The target was an oxidoreductase from Thioclava.

Target sequence: MTQIVSKDGFVADQFADLERLAPEDYRPGAALALGPTADPGALAEQLSSAPLVEITVGGFGDGREFSIGALLRRQGYRGHLRACGPLLVDQFRALIRCGFDDIALPDEMAERQPEAQWRAVPFETGYRARLLNA

Starting binder sequence: GELTKEEKKEELRKAFKYSPIVVSFKGDDVILEIETKKGIKTVTIDLEDLLNEGKKYYKKSMKKEKIDKKEKIPEKAFLIMFIWQIYFEVLDNQ

The predicted pose of the binder on its target:
Amino acid sequence: MTQIVSKDGFVADQFADLERLAPEDYRPGAALALGPTADPGALAEQLSSAPLVEITVGGFGDGREFSIGALLRRQGYRGHLRACGPLLVDQFRALIRCGFDDIALPDEMAERQPEAQWRAVPFETGYRARLLNA
Amino acid sequence: GELTKEEKKEELRKAFKYSPIVVSFKGDDVILEIETKKGIKTVTIDLEDLLNEGKKYYKKSMKKEKIDKKEKIPEKAFLIMFIWQIYFEVLDNQ
Repeated sequence: MTQIVSKDGFVADQFADLERLAPEDYRPGAALALGPTADPGALAEQLSSAPLVEITVGGFGDGREFSIGALLRRQGYRGHLRACGPLLVDQFRALIRCGFDDIALPDEMAERQPEAQWRAVPFETGYRARLLNA
Repeated sequence: GELTKEEKKEELRKAFKYSPIVVSFKGDDVILEIETKKGIKTVTIDLEDLLNEGKKYYKKSMKKEKIDKKEKIPEKAFLIMFIWQIYFEVLDNQ
């Protein structure tokens, strides 16, 4: 089972009934399901009709989902944008800042931290003081 | 196993390929070219310092997120996250 996590906490999946289709099988009105190797530049027609784009996380260390989602927003996608898979709280916060609306987590991952922790303020690197003024 | 320095560079290039952060390397430095509303902001960081801060972030986060070490979450996940946080801090200080 999965838990949807938004900036407002744990929420129901408003798209639970939508079929998820890969780009090559896409039909208008379905959710567009992307893997971590997707090329957003090839998806303009699918994006124009998808109410939801789900990007599957390739694993904790992948990071490509952040970049793909940011590019989709820069290309003008205004539908619902979601990352799916095992994600850490800090990754969730960064995804929100990249333009994602929520994430879908396995229940055991969502339960690892209380809901309040998923809403906590992101860390700050202090990079100017720590990395640039040496 | 732990990635070599050159393997870490390649993983960073892949992770940021479609991002608003262009990652490149010159000598001992990593160069982040960050697209902002006011134009391109360039941040130049010593690569070893960045890698060390990524390791510190990894160790702190494994404890904070209560992650069992048996789950073997790769350090590169936190390095990628650290770079995204630098990006957000650049944007926040515009």

Nothing was measured experimentally; all structures and effects on binding are computational predictions.

The first design changed Met81 to Lys in the binder's third helix, and it came out behind the starting baseline in the prediction. Methionine had rested against the target's Asp90 and Gln91, whereas lysine reached only Asp90 and formed no salt bridge. The site may suit an uncharged side chain better.

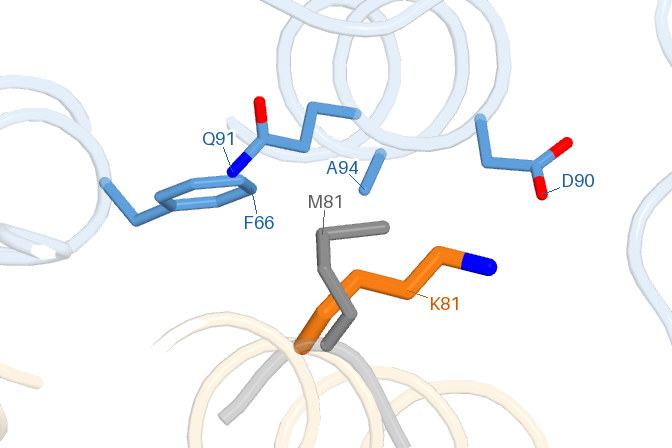
Met81 to Lys beside target Phe66, Asp90, Gln91 and Ala94, with the old side chain gray, the new one orange and target residues blue. In every panel, a dashed line is a polar contact in that particular model; a bond that most other predictions lack is treated as absent in the text.

Mutating Glu53 to His, in the second helix, was predicted to be tolerated, with no clear change. The glutamate's salt bridge to target Arg130 and its contact with Leu131 both disappeared, and histidine found no lasting partner. These interactions apparently contributed little, and the baseline was kept.

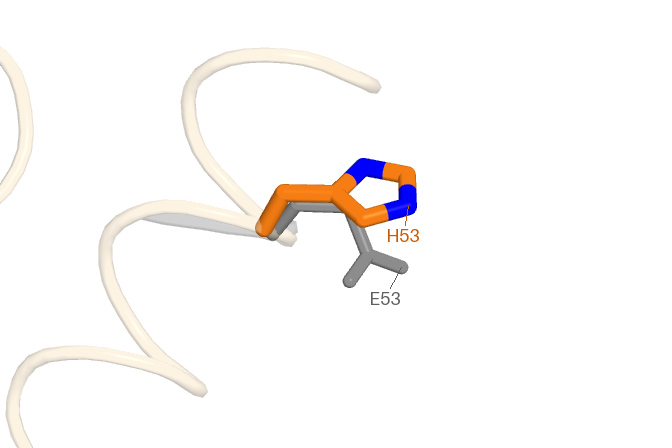
Glu53 to His, with the old binder laid onto the new pose and no target residue near enough to draw.

Phe88 to Tyr, in the third helix, ranked far lower. Phenylalanine had lain against the target's Ala94, Arg97 and Cys98; tyrosine lost Ala94, and the binder moved on the target. This largely nonpolar patch probably lacked either room or a hydrogen-bonding partner for the added hydroxyl.

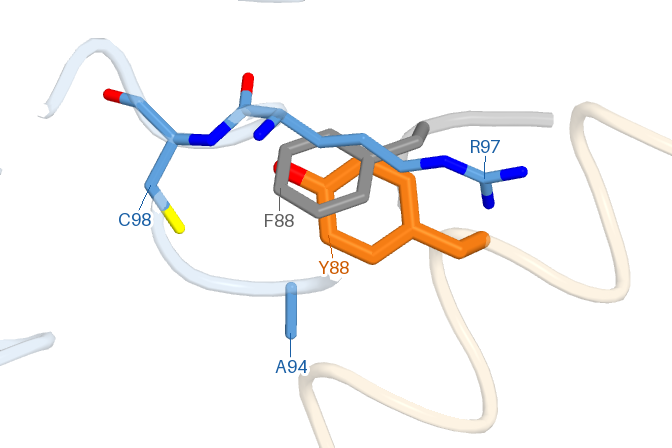
Phe88 to Tyr with target Ala94, Arg97 and Cys98.

The next design combined Ala15 to Gln, Pro20 to Asp and Ile45 to Tyr, and scored far below the baseline. In the first helix, Gln15 kept the backbone hydrogen bond to target Ser67, while Asp20, in the following loop, gained a salt bridge to target Arg74. On the third strand, Tyr45 gave up isoleucine's contact with target Leu131. Losing that hydrophobic contact or proline's rigidity may have outweighed the new charge pair, but the effects could not be separated.

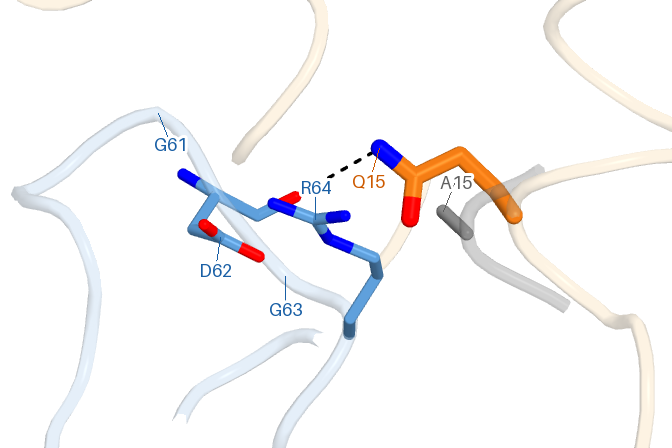
Ala15 to Gln near target Gly61, Asp62, Gly63 and Arg64.

For Tyr18 to Asn, in the loop after the first helix, the predicted effect was negative. The ring had spanned target Pro40, Ser67 and Leu71, of which asparagine retained only Leu71. A small polar amide was presumably unable to cover the same surface.

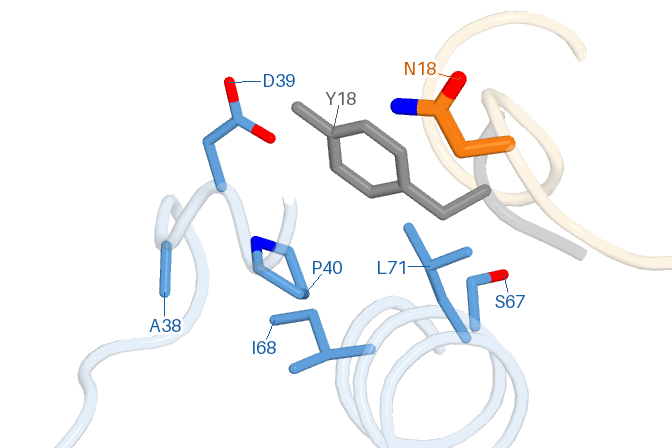
Tyr18 to Asn among target residues including Pro40, Ser67 and Leu71.

Together, Thr44 to Ile, Pro74 to Thr and Asp92 to Ser were predicted to be very damaging. Strand position 44 had scarcely reached the target to begin with. The loop proline's contact with target Phe60 vanished, as did the salt bridge from Asp92, in the third helix, to target Arg97, and the binder settled differently. Either loss could have contributed.

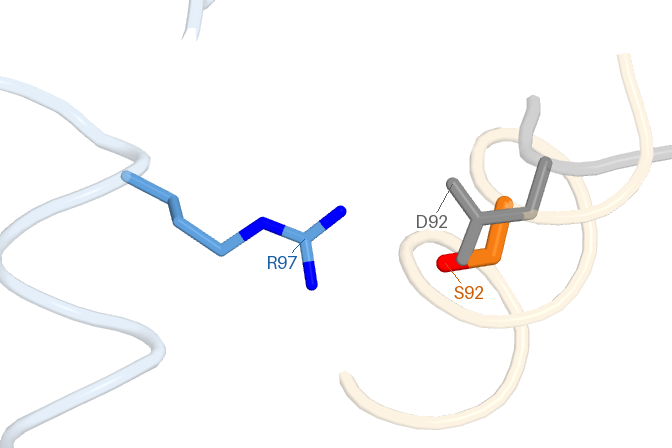
Asp92 to Ser with target Arg97, the old binder laid onto the new pose.

Asp49 to Leu, in the second helix, ranked lower than the baseline. Leucine made a real contact with target Leu131, which aspartate had only grazed, although elsewhere binder Glu65 lost its backbone hydrogen bond to target Gln113. The local contacts did not explain the decline.

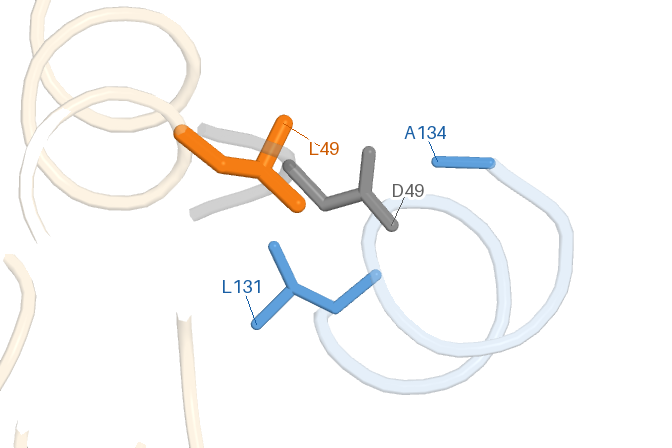
Asp49 to Leu with target Leu131 and Ala134.

A design carrying Glu65 to Ala, Met81 to Asn and Glu89 to Asp came out far behind in the prediction. Ala65, in the second helix, no longer reached target Val89 or Gln113, and Asn81 hydrogen-bonded to target Gln91 but left Asp90. In the third helix, Glu89 had made extensive contacts along target residues 124 to 127; aspartate kept just a hydrogen bond to the Gly126 backbone. The binder also shifted, perhaps because three shortened side chains gave it less support.

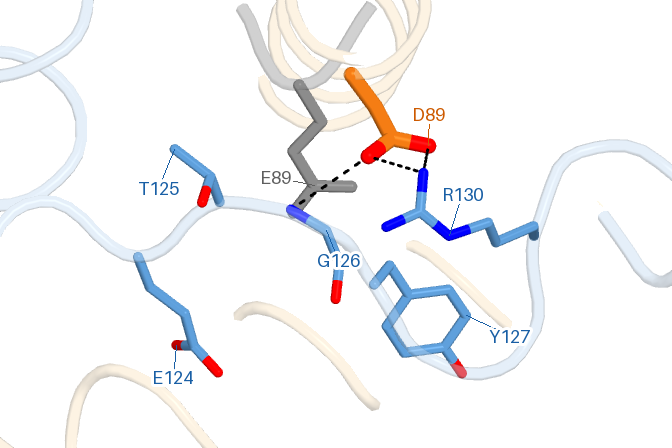
Glu89 to Asp beside target Glu124, Thr125, Gly126 and Tyr127.

The combination of Glu35 to Gln, Phe82 to His and Gln85 to Asn scored below the baseline. Removing the charge at position 35, on the second strand, cost a salt bridge to target Arg74. In the third helix, His82 touched target Tyr127 instead of Phe123, Thr125 and Leu131, and Asn85 lost glutamine's marginal contacts. The binder's placement changed, and no single cause could be assigned.

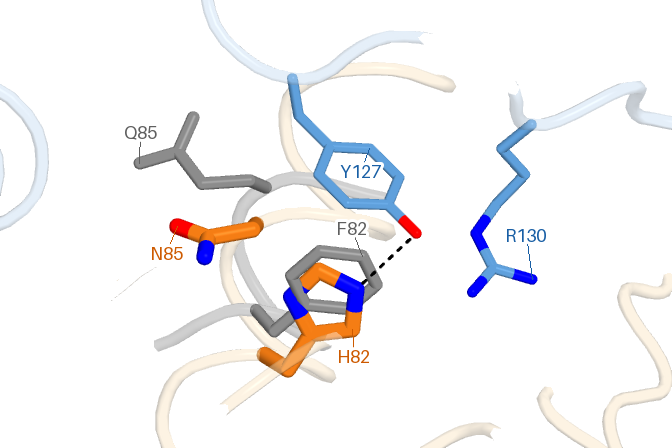
Phe82 to His and Gln85 to Asn with target Tyr127 and Arg130, the old binder laid onto the new pose.

Leu91 to Glu, near the end of the third helix, came out ahead in the prediction and became the baseline. Leucine had had no consistent target contact, and glutamate only just reached target Arg97. The binder repositioned, however: its Pro20 gained target Leu71 and Arg74, and its Tyr18 left Ser67 and Leu71 and gained Ala38. An acid near Arg97 may have been electrostatically favorable, though no salt bridge appeared and the benefit could have been indirect.

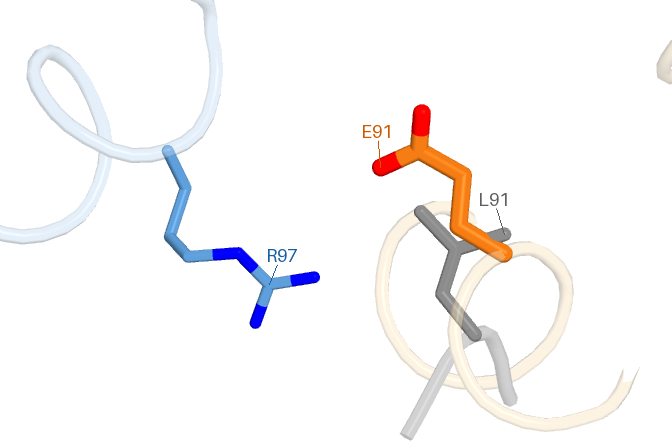
Leu91 to Glu with target Arg97.

Tyr18 to Asn, repeated on this new baseline, ranked lower. Tyrosine now lay along the target loop of Ala38, Asp39 and Pro40, while asparagine made only glancing contacts. In both arrangements, the broad ring seemed to matter.

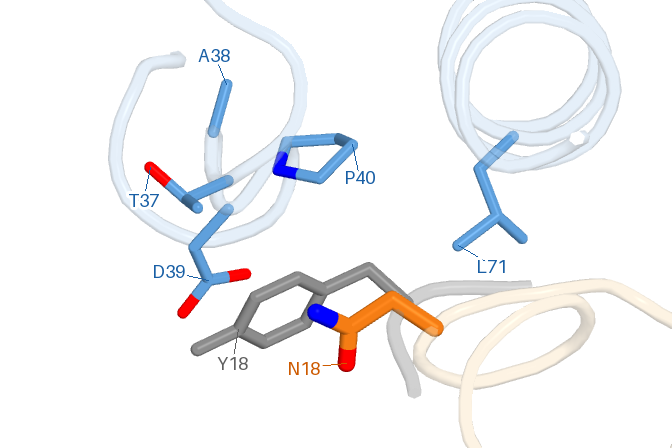
Tyr18 to Asn beside target Ala38, Asp39, Pro40 and Leu71.

The predicted effect of Lys76 to His, early in the third helix, was negative. A contact with target Gly61 was exchanged for a hydrogen bond to Asp62, but the binder moved and its Pro20 lost target Ala70 and Leu71. The long, flexible lysine may have fitted this target loop better than a rigid ring.

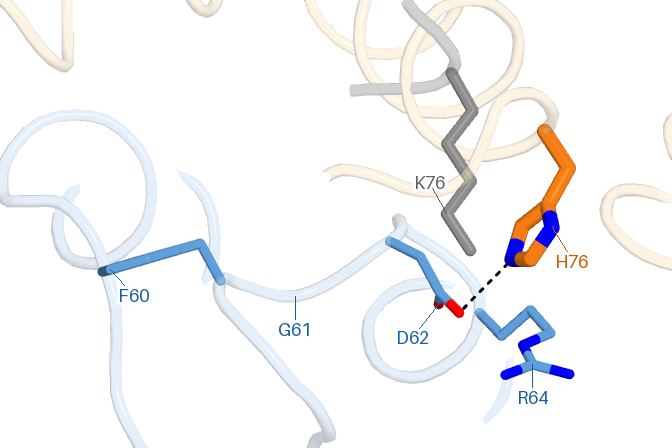
Lys76 to His with target Phe60, Gly61, Asp62 and Arg64.

Ser61 to Arg, Lys64 to Arg and Ile73 to Val were jointly predicted to be advantageous, and all three were carried forward. In the second helix, Arg61 replaced serine's hydrogen bond to target Asp90 with a salt bridge and also lay against Val89. In the following loop, Val73 sat against target Leu88, which isoleucine had by then only brushed. Both new arginines were close to the like-charged target Arg93. The salt bridge and closer hydrophobic fit plausibly outweighed that repulsion, although none of the mutations was tested alone.

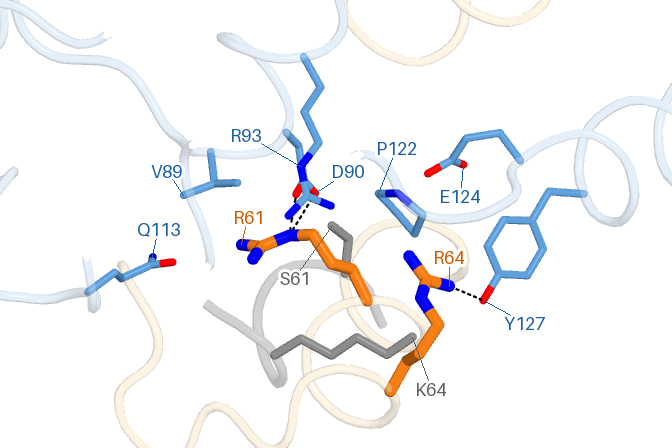
Ser61 to Arg and Lys64 to Arg near target Val89, Asp90, Arg93 and Gln113.

Against this baseline, Phe16 to Asn, Glu65 to Val and Val73 to Ala scored much lower. Position 16, in the first helix, remained at the fringe of target Ser67. Val65 touched target Gln113 but could not keep the salt bridge that glutamate now made with Arg93, and Ala73 traded target Leu88 for Phe60 as the binder shifted. The lost acid may have been balancing the nearby positive charges.

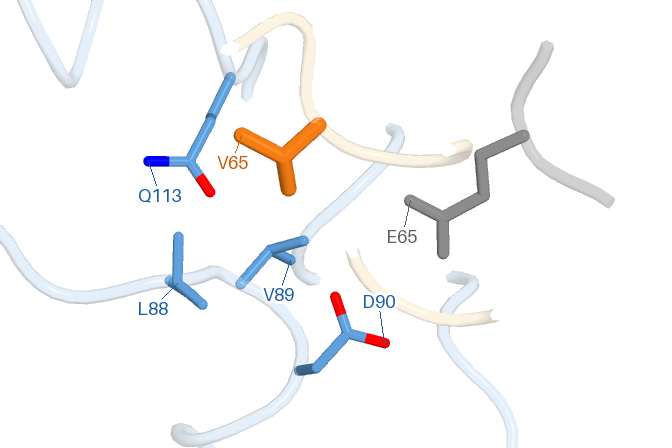
Glu65 to Val with target Leu88, Val89, Asp90 and Gln113, the old binder laid onto the new pose.

Phe16 to Ile, Met81 to Tyr and Phe88 to Ala together came out far behind in the prediction. The binder could not be placed reliably, so its new contacts were unknown. Phe16 had been peripheral, but the other mutations put a bulky ring where methionine met target Asp90 and Gln91 and removed the ring covering Ala94, Arg97 and Cys98. Both positions had already proved sensitive, making them the likelier causes.

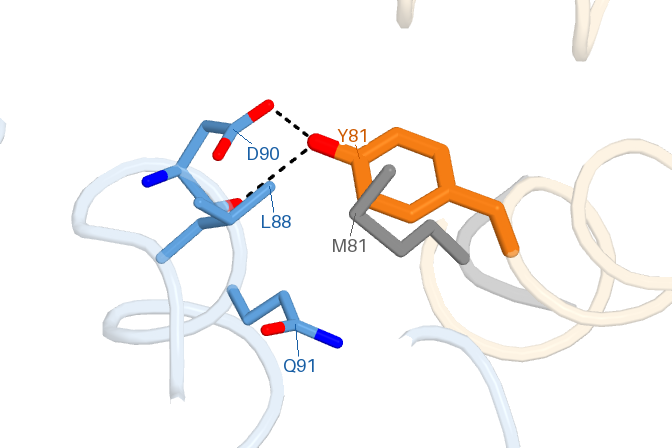
Met81 to Tyr with target Leu88, Asp90 and Gln91.

Phe82 to Thr ranked level with the baseline and was not retained. By this stage the ring touched only target Leu131, and threonine made no persistent contact. A large hydrophobic residue therefore seemed unnecessary for predicted binding here.

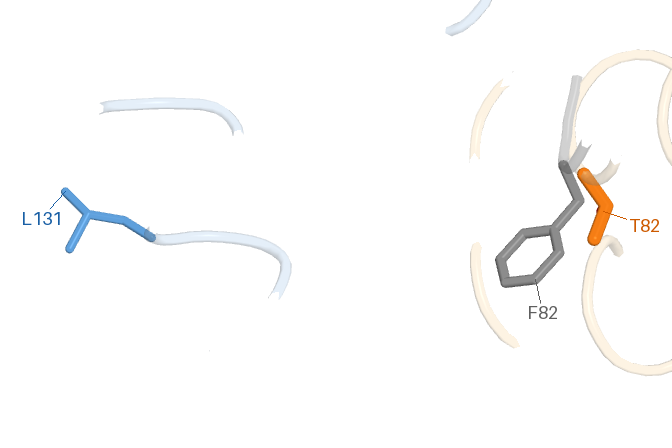
Phe82 to Thr with target Leu131.

Lys60 to Ser, Ile67 to Ala and Asp92 to Asn had a neutral predicted effect, leaving the baseline in place. Position 60, in the second helix, lost target Tyr127, loop position 67 drew back from target Gln117, and Asn92 gave up the salt bridge to target Arg97. That bridge appeared dispensable in this background, possibly because binder Glu91 kept a negative charge nearby.

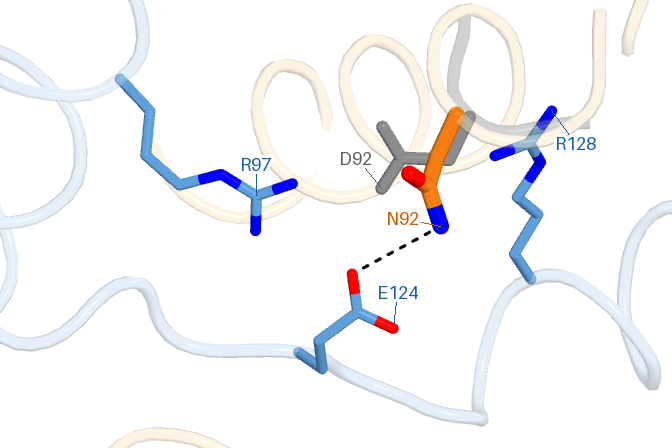
Asp92 to Asn with target Arg97, Glu124 and Arg128.

A design with Ser19 to Leu, Arg61 to Tyr and Ala77 to Phe scored below the baseline. Leu19, in the loop, only skimmed the target, while Phe77, in the third helix, gained contacts with target Gly61, Leu88 and Gln91. Tyr61 touched target Asp90 and Glu124 but could not form arginine's salt bridge. The added bulk may not have compensated for that loss, though the three effects were confounded.

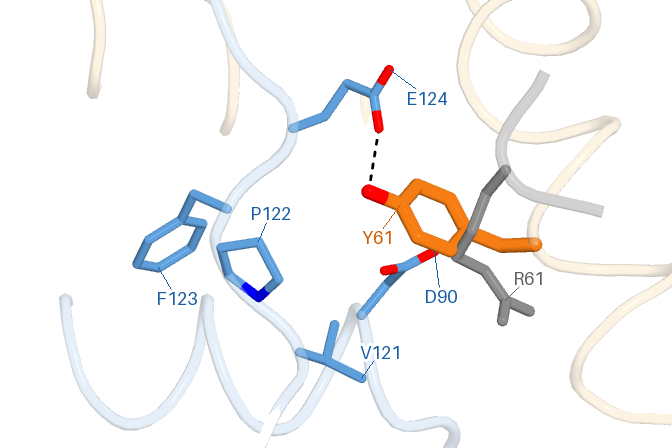
Arg61 to Tyr near target Asp90, Phe123 and Glu124, the old binder laid onto the new pose.

Tyr18 to Phe was predicted to be tolerated, with no clear gain, and was not adopted. Phenylalanine kept the contacts with target Ala38, Asp39 and Pro40. Alongside the asparagine designs, this suggested that the ring mattered and its hydroxyl did not.

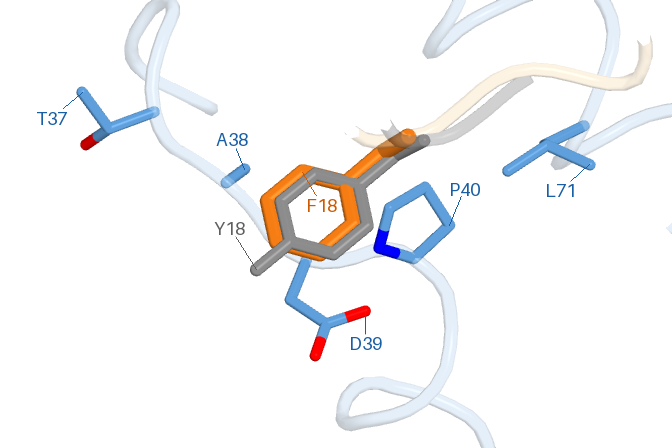
Tyr18 to Phe beside target Ala38, Asp39, Pro40 and Leu71.

The best design overall carried Ser61 to Arg, Lys64 to Arg, Ile73 to Val and Leu91 to Glu. It ranked far higher than the starting binder, and its interface was predicted with confidence.

Final binder sequence: GELTKEEKKEELRKAFKYSPIVVSFKGDDVILEIETKKGIKTVTIDLEDLLNEGKKYYKKRMKREKIDKKEKVPEKAFLIMFIWQIYFEVEDNQ

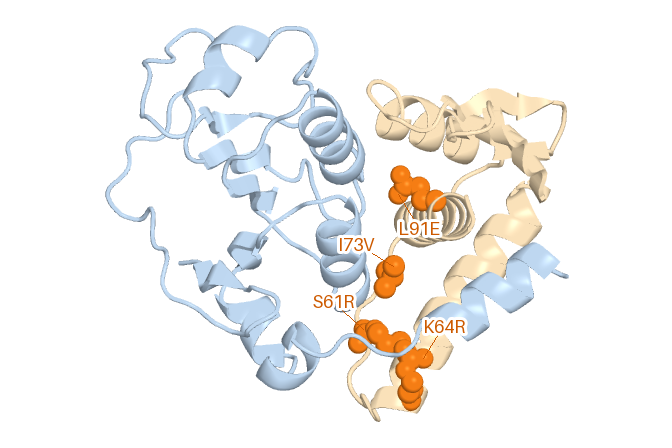
The final complex, with the target pale blue, the binder pale orange and side chains that differ from the start as orange spheres.

For this target, the predictions favored a third helix with phenylalanine at binder position 88 over target Ala94, Arg97 and Cys98, methionine at 81 against Asp90 and Gln91, and lysine at 76 beside Gly61. Binder Ile80 and Trp84 also lined this face but were never varied. Position 18 needed an aromatic ring against the target loop at Pro40, and position 91 did better with glutamate than leucine. Combined mutations gave less certain support for arginine at 61 paired with target Asp90, glutamate at 65 paired with Arg93, valine at 73 against Leu88 and proline at 74 against Phe60. The contacts of binder positions 53, 60, 67, 82 and 92 appeared dispensable. The predictions argued against a hydroxyl on the ring at 88, lysine at 81, histidine at 76, a small polar residue at 18 and leucine at 49, and an extra contact did not by itself make a design rank higher.